# Side-chain recognition in a nanobody interface with a sulfite reductase subunit

The target is the gamma subunit of a bacterial dissimilatory-type sulfite reductase.

Target sequence: MNGFHESQERTGDGRQTTRVVAGKEIVFDDEGFLWRPEDWTEEVGRALASESGMEVLDDARWSVIRFLREYYAYHGRAPMNRDLKAGLGMSLMDLEALFPGGIRKGARRIAGLPNPRSCT

Starting nanobody (VHH), numbered sequentially along the chain: AVQLQASGGGFVQPGGSLRLSCAASGFDNRPDLMGWFRQAPGKEREFVSSIFVVGRSTNYADSVKGRFTISRDNSKNTVYLQMNSLRAEDTATYYCAKIRFDSSSKPYYYWGQGTQVTVSS

Structure prediction before any mutation:
Amino acid sequence: MNGFHESQERTGDGRQTTRVVAGKEIVFDDEGFLWRPEDWTEEVGRALASESGMEVLDDARWSVIRFLREYYAYHGRAPMNRDLKAGLGMSLMDLEALFPGGIRKGARRIAGLPNPRSCT
Amino acid sequence: AVQLQASGGGFVQPGGSLRLSCAASGFDNRPDLMGWFRQAPGKEREFVSSIFVVGRSTNYADSVKGRFTISRDNSKNTVYLQMNSLRAEDTATYYCAKIRFDSSSKPYYYWGQGTQVTVSS
């Protein structure tokens, strides 16, 4: 028996929370990322953005979210900063100004993509 | 081999409209982007608009949003840029590109020949 469980490294995959968002039962990890990207809808995205203090997703923010979703659907991975620049024409600074928490913890979470802490 | 042919440039007065076309051969339904870029004399080439080859997302530089519309005709492997409310600062050589994403390196561009757009003021 090992008594150091309080210090053991834990992944977000091991702790799940289920709650209703936009009238839909959604499973989240312990950092508020969707467990299953396929559960995401635009209404879920709006609700997640509102929880982050973004009352209205304007066209610029929606462009980023939709780019992330479509890129992920076709490539099986999140785009890197160079891909975002190529596809959206925005600098990293411009993209990070649009989302509290930046691209990784802000836009990626709102877009319902996997938690970047979960490797592979 | 991917070949891109852009057309539809010309001379237009401020407030006028033009429609650019970019026909692609060797085009497929791979998850790539097609985009429009422009370069004015003495300036760097800049992003104008993009559209996924498959899917529905369109993207625009802030300077053209609301004035330009990108669209695609899948049956003709052609991407269009409808440019309305043209301004003197839209004067540039316009290039279409196919942009292929690679997990290990920079995005990979196939460039067409440019077409000149001149907005006289």

Structures and outcomes alike are computed rather than measured, with each effect drawn from a comparison of predicted interfaces.

## 1. Tyr109→Phe

The starting nanobody is the first template, the best design so far against which a mutation is judged. Its Tyr109, in CDR3, only grazes target Ala86. With Tyr109→Phe, predicted binding improves, and this design becomes the template.

Phe109 packs against Ala86, plausibly because a ring without a hydroxyl better suits that nonpolar side chain. Changes elsewhere may contribute: binder Arg30 gains a hydrogen bond to target Tyr74, and binder Phe101 and Pro107 settle against target Phe67 and Asp83, respectively. Binder Asp102 loses its backbone hydrogen bond to target Arg77.

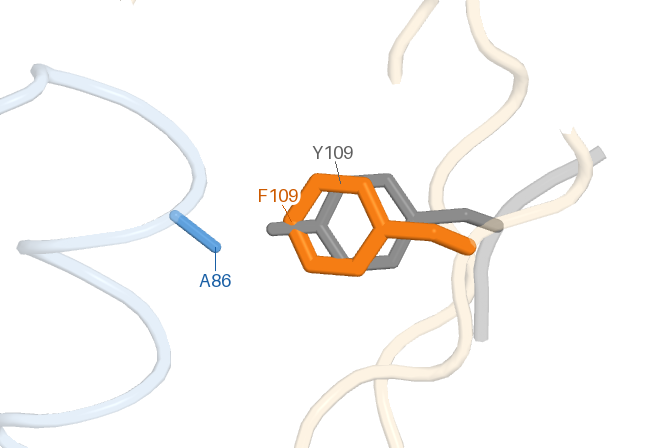
Tyr109→Phe beside target Ala86, with the old side chain in gray, the new one in orange and the target in blue. In every panel, a dashed line is a polar contact in that particular model; the description keeps to bonds found in a majority of the models.

## 2. Ser50→Arg

Ser50, in CDR2, forms a hydrogen bond to the backbone of target Gly87. Ser50→Arg makes for a far worse predicted binder, and the template stands.

The complex cannot be modelled reliably. A serine that reaches the target's main chain probably leaves little room for a long, charged replacement.

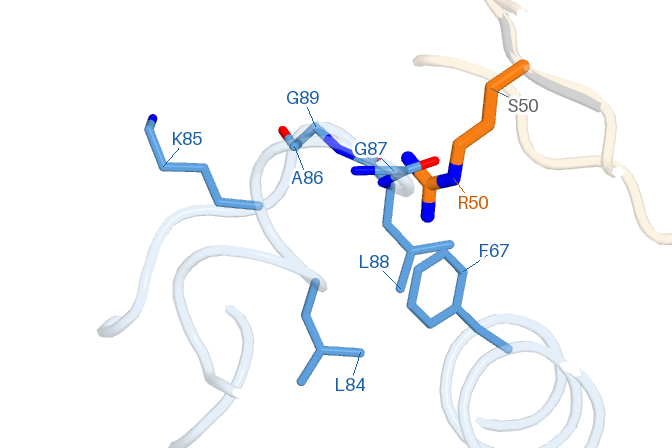
Ser50→Arg laid onto the template's pose, with target Phe67 and Leu84 through Gly89.

## 3. Arg30→Phe/Ser103→Asp

Arg30 in CDR1 hydrogen-bonds to target Tyr74, while Ser103 in CDR3 rests against target Arg77. The prediction for Arg30→Phe/Ser103→Asp is severely impaired binding, and neither mutation is kept.

Asp103 stays against Arg77 and adds a salt bridge to it, but Phe30 scarcely reaches Tyr74. The lost hydrogen bond or the cost of desolvating a carboxylate could be responsible. A new ion pair evidently does not guarantee a better design.

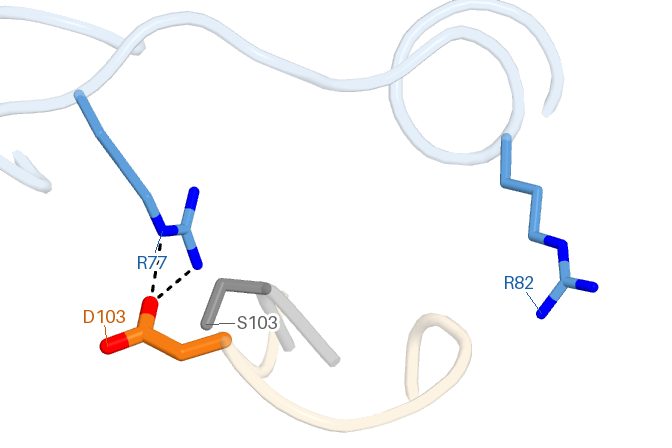
Ser103→Asp with target Arg77 and Arg82.

## 4. Ser103→Glu

Binder Ser103, which lies against target Arg77, now changes alone. Ser103→Glu is predicted to be strongly affinity-reducing, so serine stays.

No dependable binding arrangement emerges. Although an acid seems a natural partner for arginine, this part of the loop may accommodate a small, neutral residue more easily.

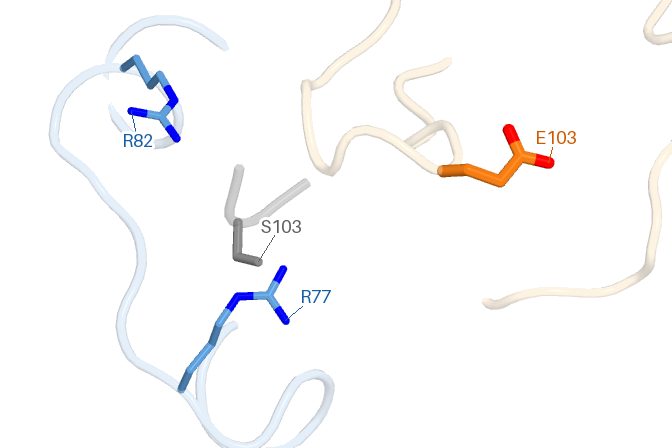
Ser103→Glu laid onto the template's pose, near target Arg77 and Arg82.

## 5. Ser105→Asn

Ser105, in CDR3, makes a backbone hydrogen bond to target Arg82. Ser105→Asn greatly destabilizes the modelled complex and is set aside.

The nanobody's placement becomes uncertain. Asparagine could in principle make the same backbone bond, so its added bulk or different conformational preferences may be disturbing the loop.

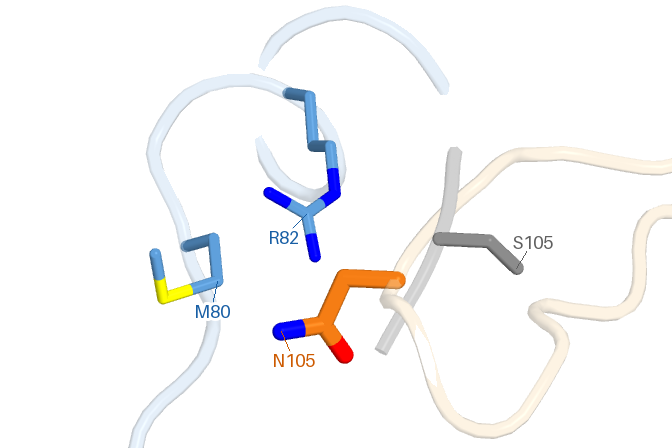
Ser105→Asn superimposed on the template's pose, with target Met80 and Arg82.

## 6. Arg30→Met/Asn59→Val

Binder Arg30 hydrogen-bonds to target Tyr74, and Asn59 in CDR2 lies against target Leu88. Introduced together, Arg30→Met/Asn59→Val give a predicted affinity that is badly compromised. The template is unchanged.

The new contacts cannot be assigned. Methionine lacks arginine's hydrogen-bond donors, and branched valine may fit poorly despite its nonpolar neighbor, but the two effects cannot be separated.

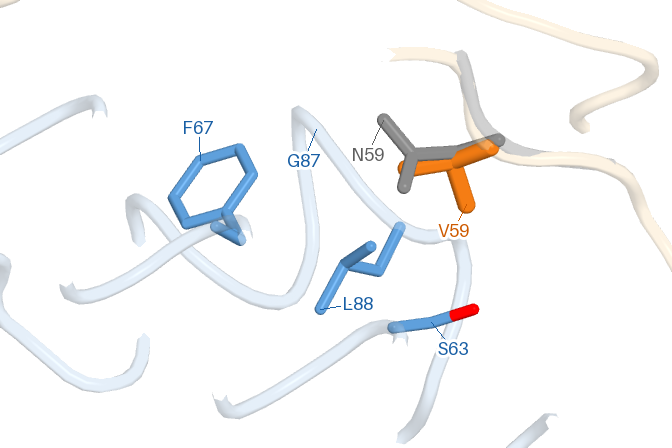
Asn59→Val laid onto the template's pose, with target Ser63, Phe67, Gly87 and Leu88.

## 7. Phe101→Asp/Phe109→Leu

In CDR3, Phe101 packs against target Phe67, Tyr71 and Asp83, and Phe109 against target Ala86. With Phe101→Asp/Phe109→Leu, predicted binding is greatly weakened relative to the template, which keeps both rings.

The model settles on no reliable geometry. Aspartate would put a negative charge beside the target's aromatic rings and Asp83, while leucine would offer Ala86 less surface. Either could contribute.

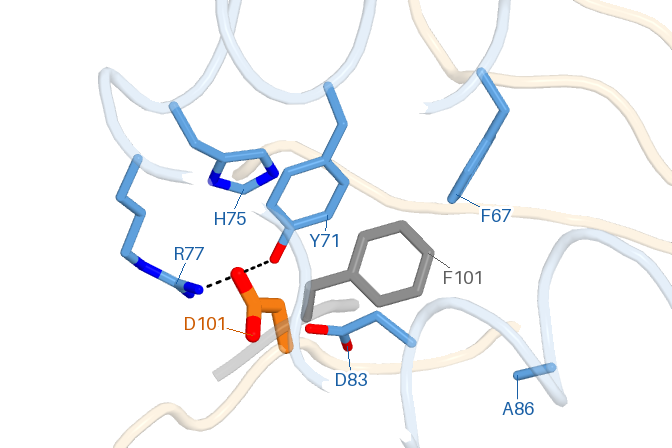
Phe101→Asp among target Phe67, Tyr71, His75, Arg77, Asp83 and Ala86.

## 8. Phe101→Tyr

Phe101→Tyr adds one hydroxyl to the binder ring that meets target Phe67, Tyr71 and Asp83. Against this target, it makes for a much poorer predicted binder and is not retained.

There is no trustworthy structure to inspect, but the single mutation suggests a closely fitted site. The hydroxyl may clash, or become buried without a hydrogen-bonding partner.

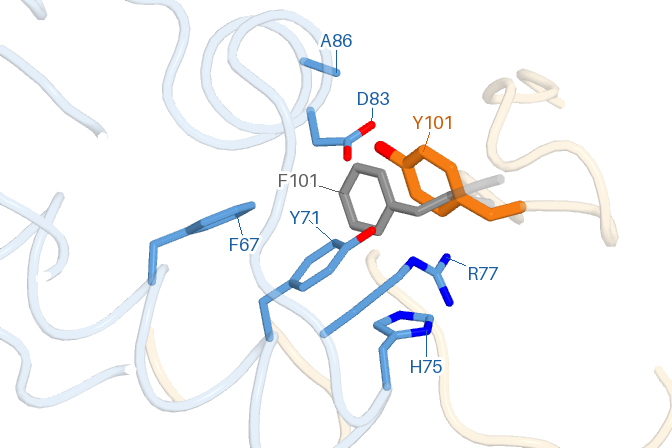
Phe101→Tyr laid onto the template's pose, with target residues including Phe67, Tyr71, His75 and Asp83.

## 9. Ser105→Asp

Ser105→Asp places an acid where the binder makes a backbone hydrogen bond to target Arg82. Modelling indicates sharply impaired binding, and serine remains.

The bound arrangement is too uncertain to establish any salt bridge. Since asparagine also fares badly here, the size and shape of these two similar residues offer a likelier explanation than charge alone.

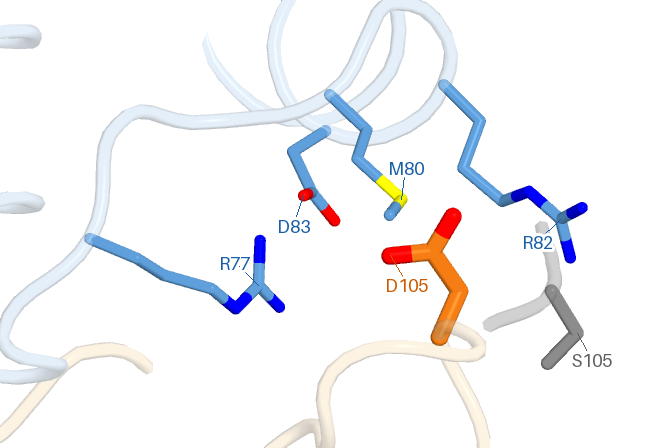
Ser105→Asp with target Arg77, Met80, Arg82 and Asp83.

## 10. Phe101→Ser

Phe101→Ser replaces the binder ring lying against target Phe67, Tyr71 and Asp83 with a small polar group. The prediction classes it as strongly affinity-reducing, and the template stands.

No clear binding mode results, though serine presumably leaves the ring's space unfilled. With both smaller and larger polar replacements disfavored, the site appears to need phenylalanine's combination of shape and nonpolar surface.

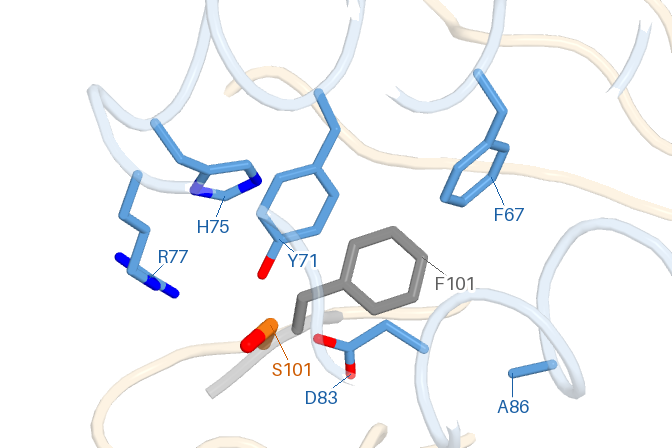
Phe101→Ser superimposed on the template's pose, with target residues including Phe67, Tyr71 and Asp83.

## 11. Arg30→Glu/Phe101→Tyr

Binder Arg30 hydrogen-bonds to target Tyr74, and binder Phe101 contacts target Phe67, Tyr71 and Asp83. Arg30→Glu/Phe101→Tyr greatly destabilizes the predicted complex, and neither mutation is carried forward.

The new contacts are unresolved. Tyr101 alone is enough for a large loss, so the charge reversal at position 30 offers no rescue, but its own effect is unknown.

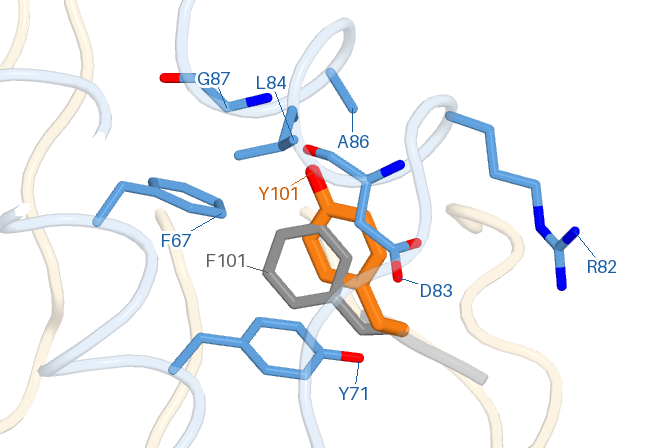
Phe101→Tyr laid onto the template's pose, with target residues including Phe67, Tyr71, Arg82 and Asp83.

## 12. Lys106→Gly

Lys106, in CDR3, packs against target Arg82. Introduced into the binder, Lys106→Gly gives an improved predicted affinity and joins Phe109 in the template.

Gly106 only brushes target Met80, Arg82 and Asp83, and binder Pro107 loses its packing against Asp83, so the contacts do not explain the gain. Removing a positive charge beside Arg82 may relieve repulsion, or glycine may let the loop bend with less strain.

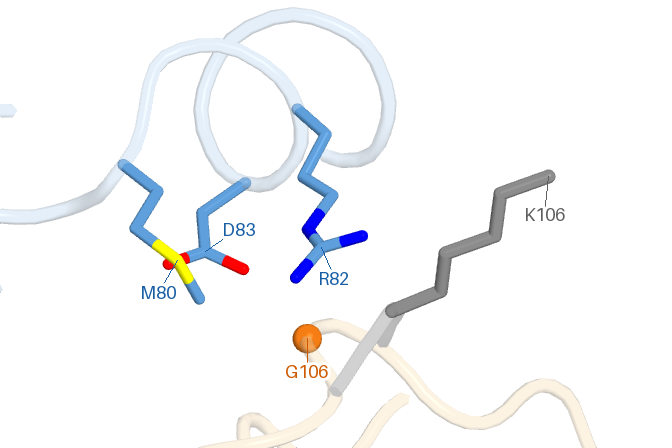
Lys106→Gly with target Met80, Arg82 and Asp83.

## 13. Phe101→Tyr/Ser103→Ala

In the new template, Phe101 still meets target Phe67, Tyr71 and Asp83, and Ser103 meets target Arg77. With Phe101→Tyr/Ser103→Ala, computed binding is far weaker, and both mutations are dropped.

The nanobody cannot be placed with confidence. The result agrees with the other Tyr101 designs and therefore says little about whether binder position 103 needs its hydroxyl.

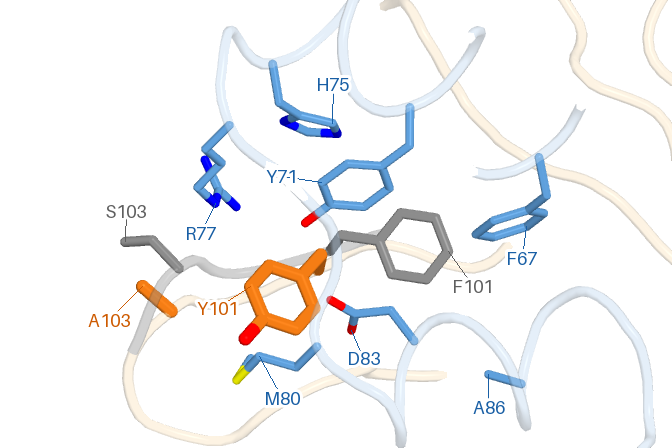
Phe101→Tyr/Ser103→Ala laid onto the template's pose, with target residues including Phe67, Tyr71, Arg77 and Asp83.

## 14. Phe52→Lys

Phe52, in CDR2, lies against target Phe67, Glu70 and Tyr71. Phe52→Lys is expected to make a far worse binder, so phenylalanine stays.

The modelled complex is unreliable. Lysine could in principle pair with Glu70, but it probably cannot replace a broad ring packed against two aromatic neighbors, where burying a charge would be costly.

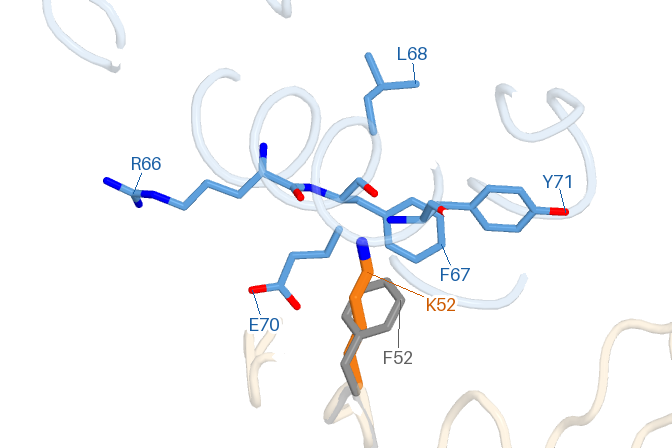
Phe52→Lys superimposed on the template's pose, with target Arg66, Phe67, Leu68, Glu70 and Tyr71.

## 15. Arg56→Gly/Ser57→Thr

Arg56 and Ser57, in CDR2, both make backbone hydrogen bonds to target Glu70; Ser57 also packs against it and bonds through its side chain. The prediction for Arg56→Gly/Ser57→Thr is improved binding, and both mutations enter the template.

Gly56 and Thr57 preserve the hydrogen bonds, though not the packing. Binder Gly55 adds a backbone bond to Glu70, and binder Pro107 regains its contact with target Asp83. Glycine may help the loop curl around the carboxylate while threonine steadies it, but neither mutation can be credited alone.

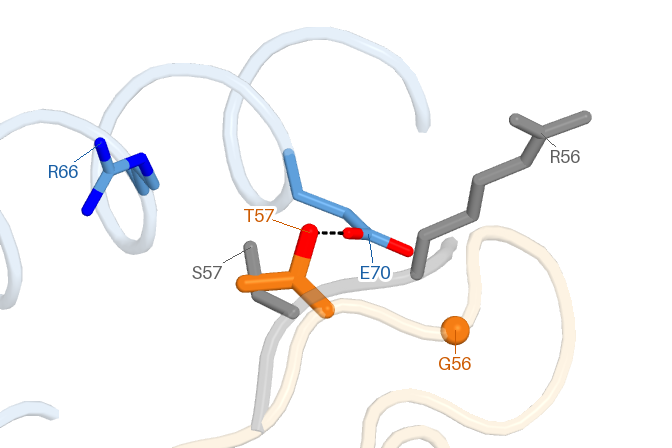
Arg56→Gly/Ser57→Thr with target Arg66 and Glu70.

## 16. Gly56→Tyr/Asp102→Tyr

Binder Gly56 makes a backbone hydrogen bond to target Glu70, while Asp102 in CDR3 only skims target Arg77. Gly56→Tyr/Asp102→Tyr strongly destabilizes the modelled complex and is not adopted.

Tyr56 loses the bond and hardly meets Glu70, whereas Tyr102 gains a backbone bond to Arg77. Binder Pro31, Ile99 and Phe101 gain packing against target Tyr74, Ala86 and His75, respectively, but Phe101 leaves target Phe67 and binder Pro107 leaves target Asp83. The lost interactions may outweigh the new ones, although the responsible mutation is not isolated.

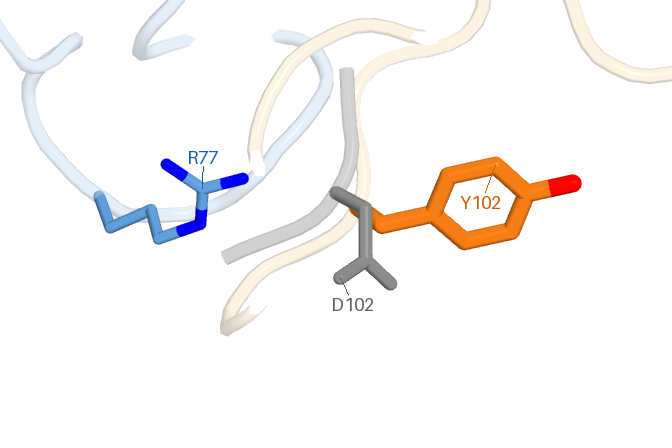
Asp102→Tyr beside target Arg77.

## 17. Gly55→Asp

Gly55, in CDR2, makes a backbone hydrogen bond to target Glu70. Gly55→Asp leaves the predicted affinity severely compromised, and glycine is retained.

No well-defined complex is obtained. Aspartate would bring a like charge close to Glu70, and it may also resist a backbone shape that glycine adopts easily.

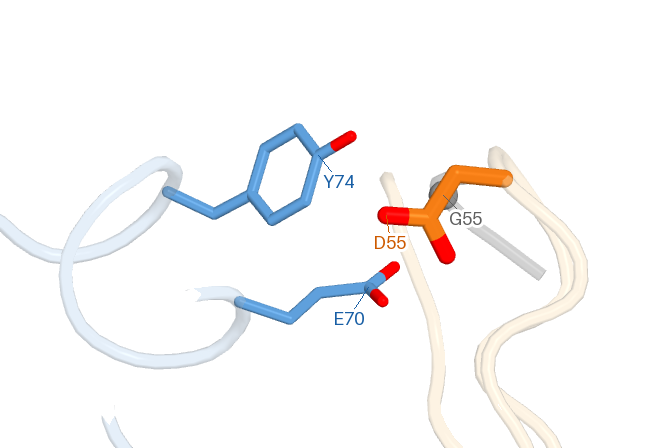
Gly55→Asp laid onto the template's pose, with target Glu70 and Tyr74.

## The resulting design and the target's preferences

The best of the series is design 15, which carries Arg56→Gly/Ser57→Thr/Lys106→Gly/Tyr109→Phe. Its predicted binding is far better than that of the starting nanobody, and its interface is modelled with moderate confidence.

Final sequence: AVQLQASGGGFVQPGGSLRLSCAASGFDNRPDLMGWFRQAPGKEREFVSSIFVVGGTTNYADSVKGRFTISRDNSKNTVYLQMNSLRAEDTATYYCAKIRFDSSSGPYFYWGQGTQVTVSS

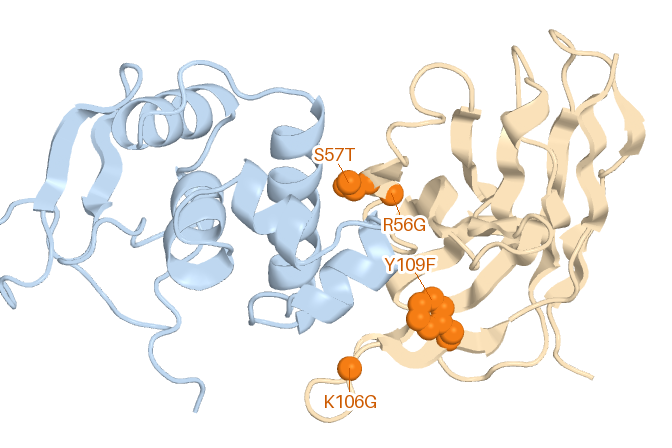
The whole final complex, with the target in pale blue, the binder in pale orange and the side chains that differ from the start as orange spheres.

The predictions favor nonpolar rings at three binder positions: Phe52 and Phe101 against the target's helical Phe67 and Tyr71, and Phe109 against target Ala86. They also favor a Gly55–Gly56–Thr57 segment that holds target Glu70 through backbone hydrogen bonds and a hydroxyl. Small, polar Ser50 bonds to the backbone of target Gly87, while binder Phe47 and Asn59 cover target Leu88.

Near target Arg77 and Arg82, the favored binder residues are compact and neutral: Ser103, Ser105 and Gly106, with Pro107 packing alongside. The predictions argue against acids at binder positions 55, 103 and 105, a long charged side chain at 50 or 52, and polar replacements at 101, even tyrosine. On this surface, they reward close fit and backbone hydrogen bonding more than an opposite charge placed beside a charged target residue.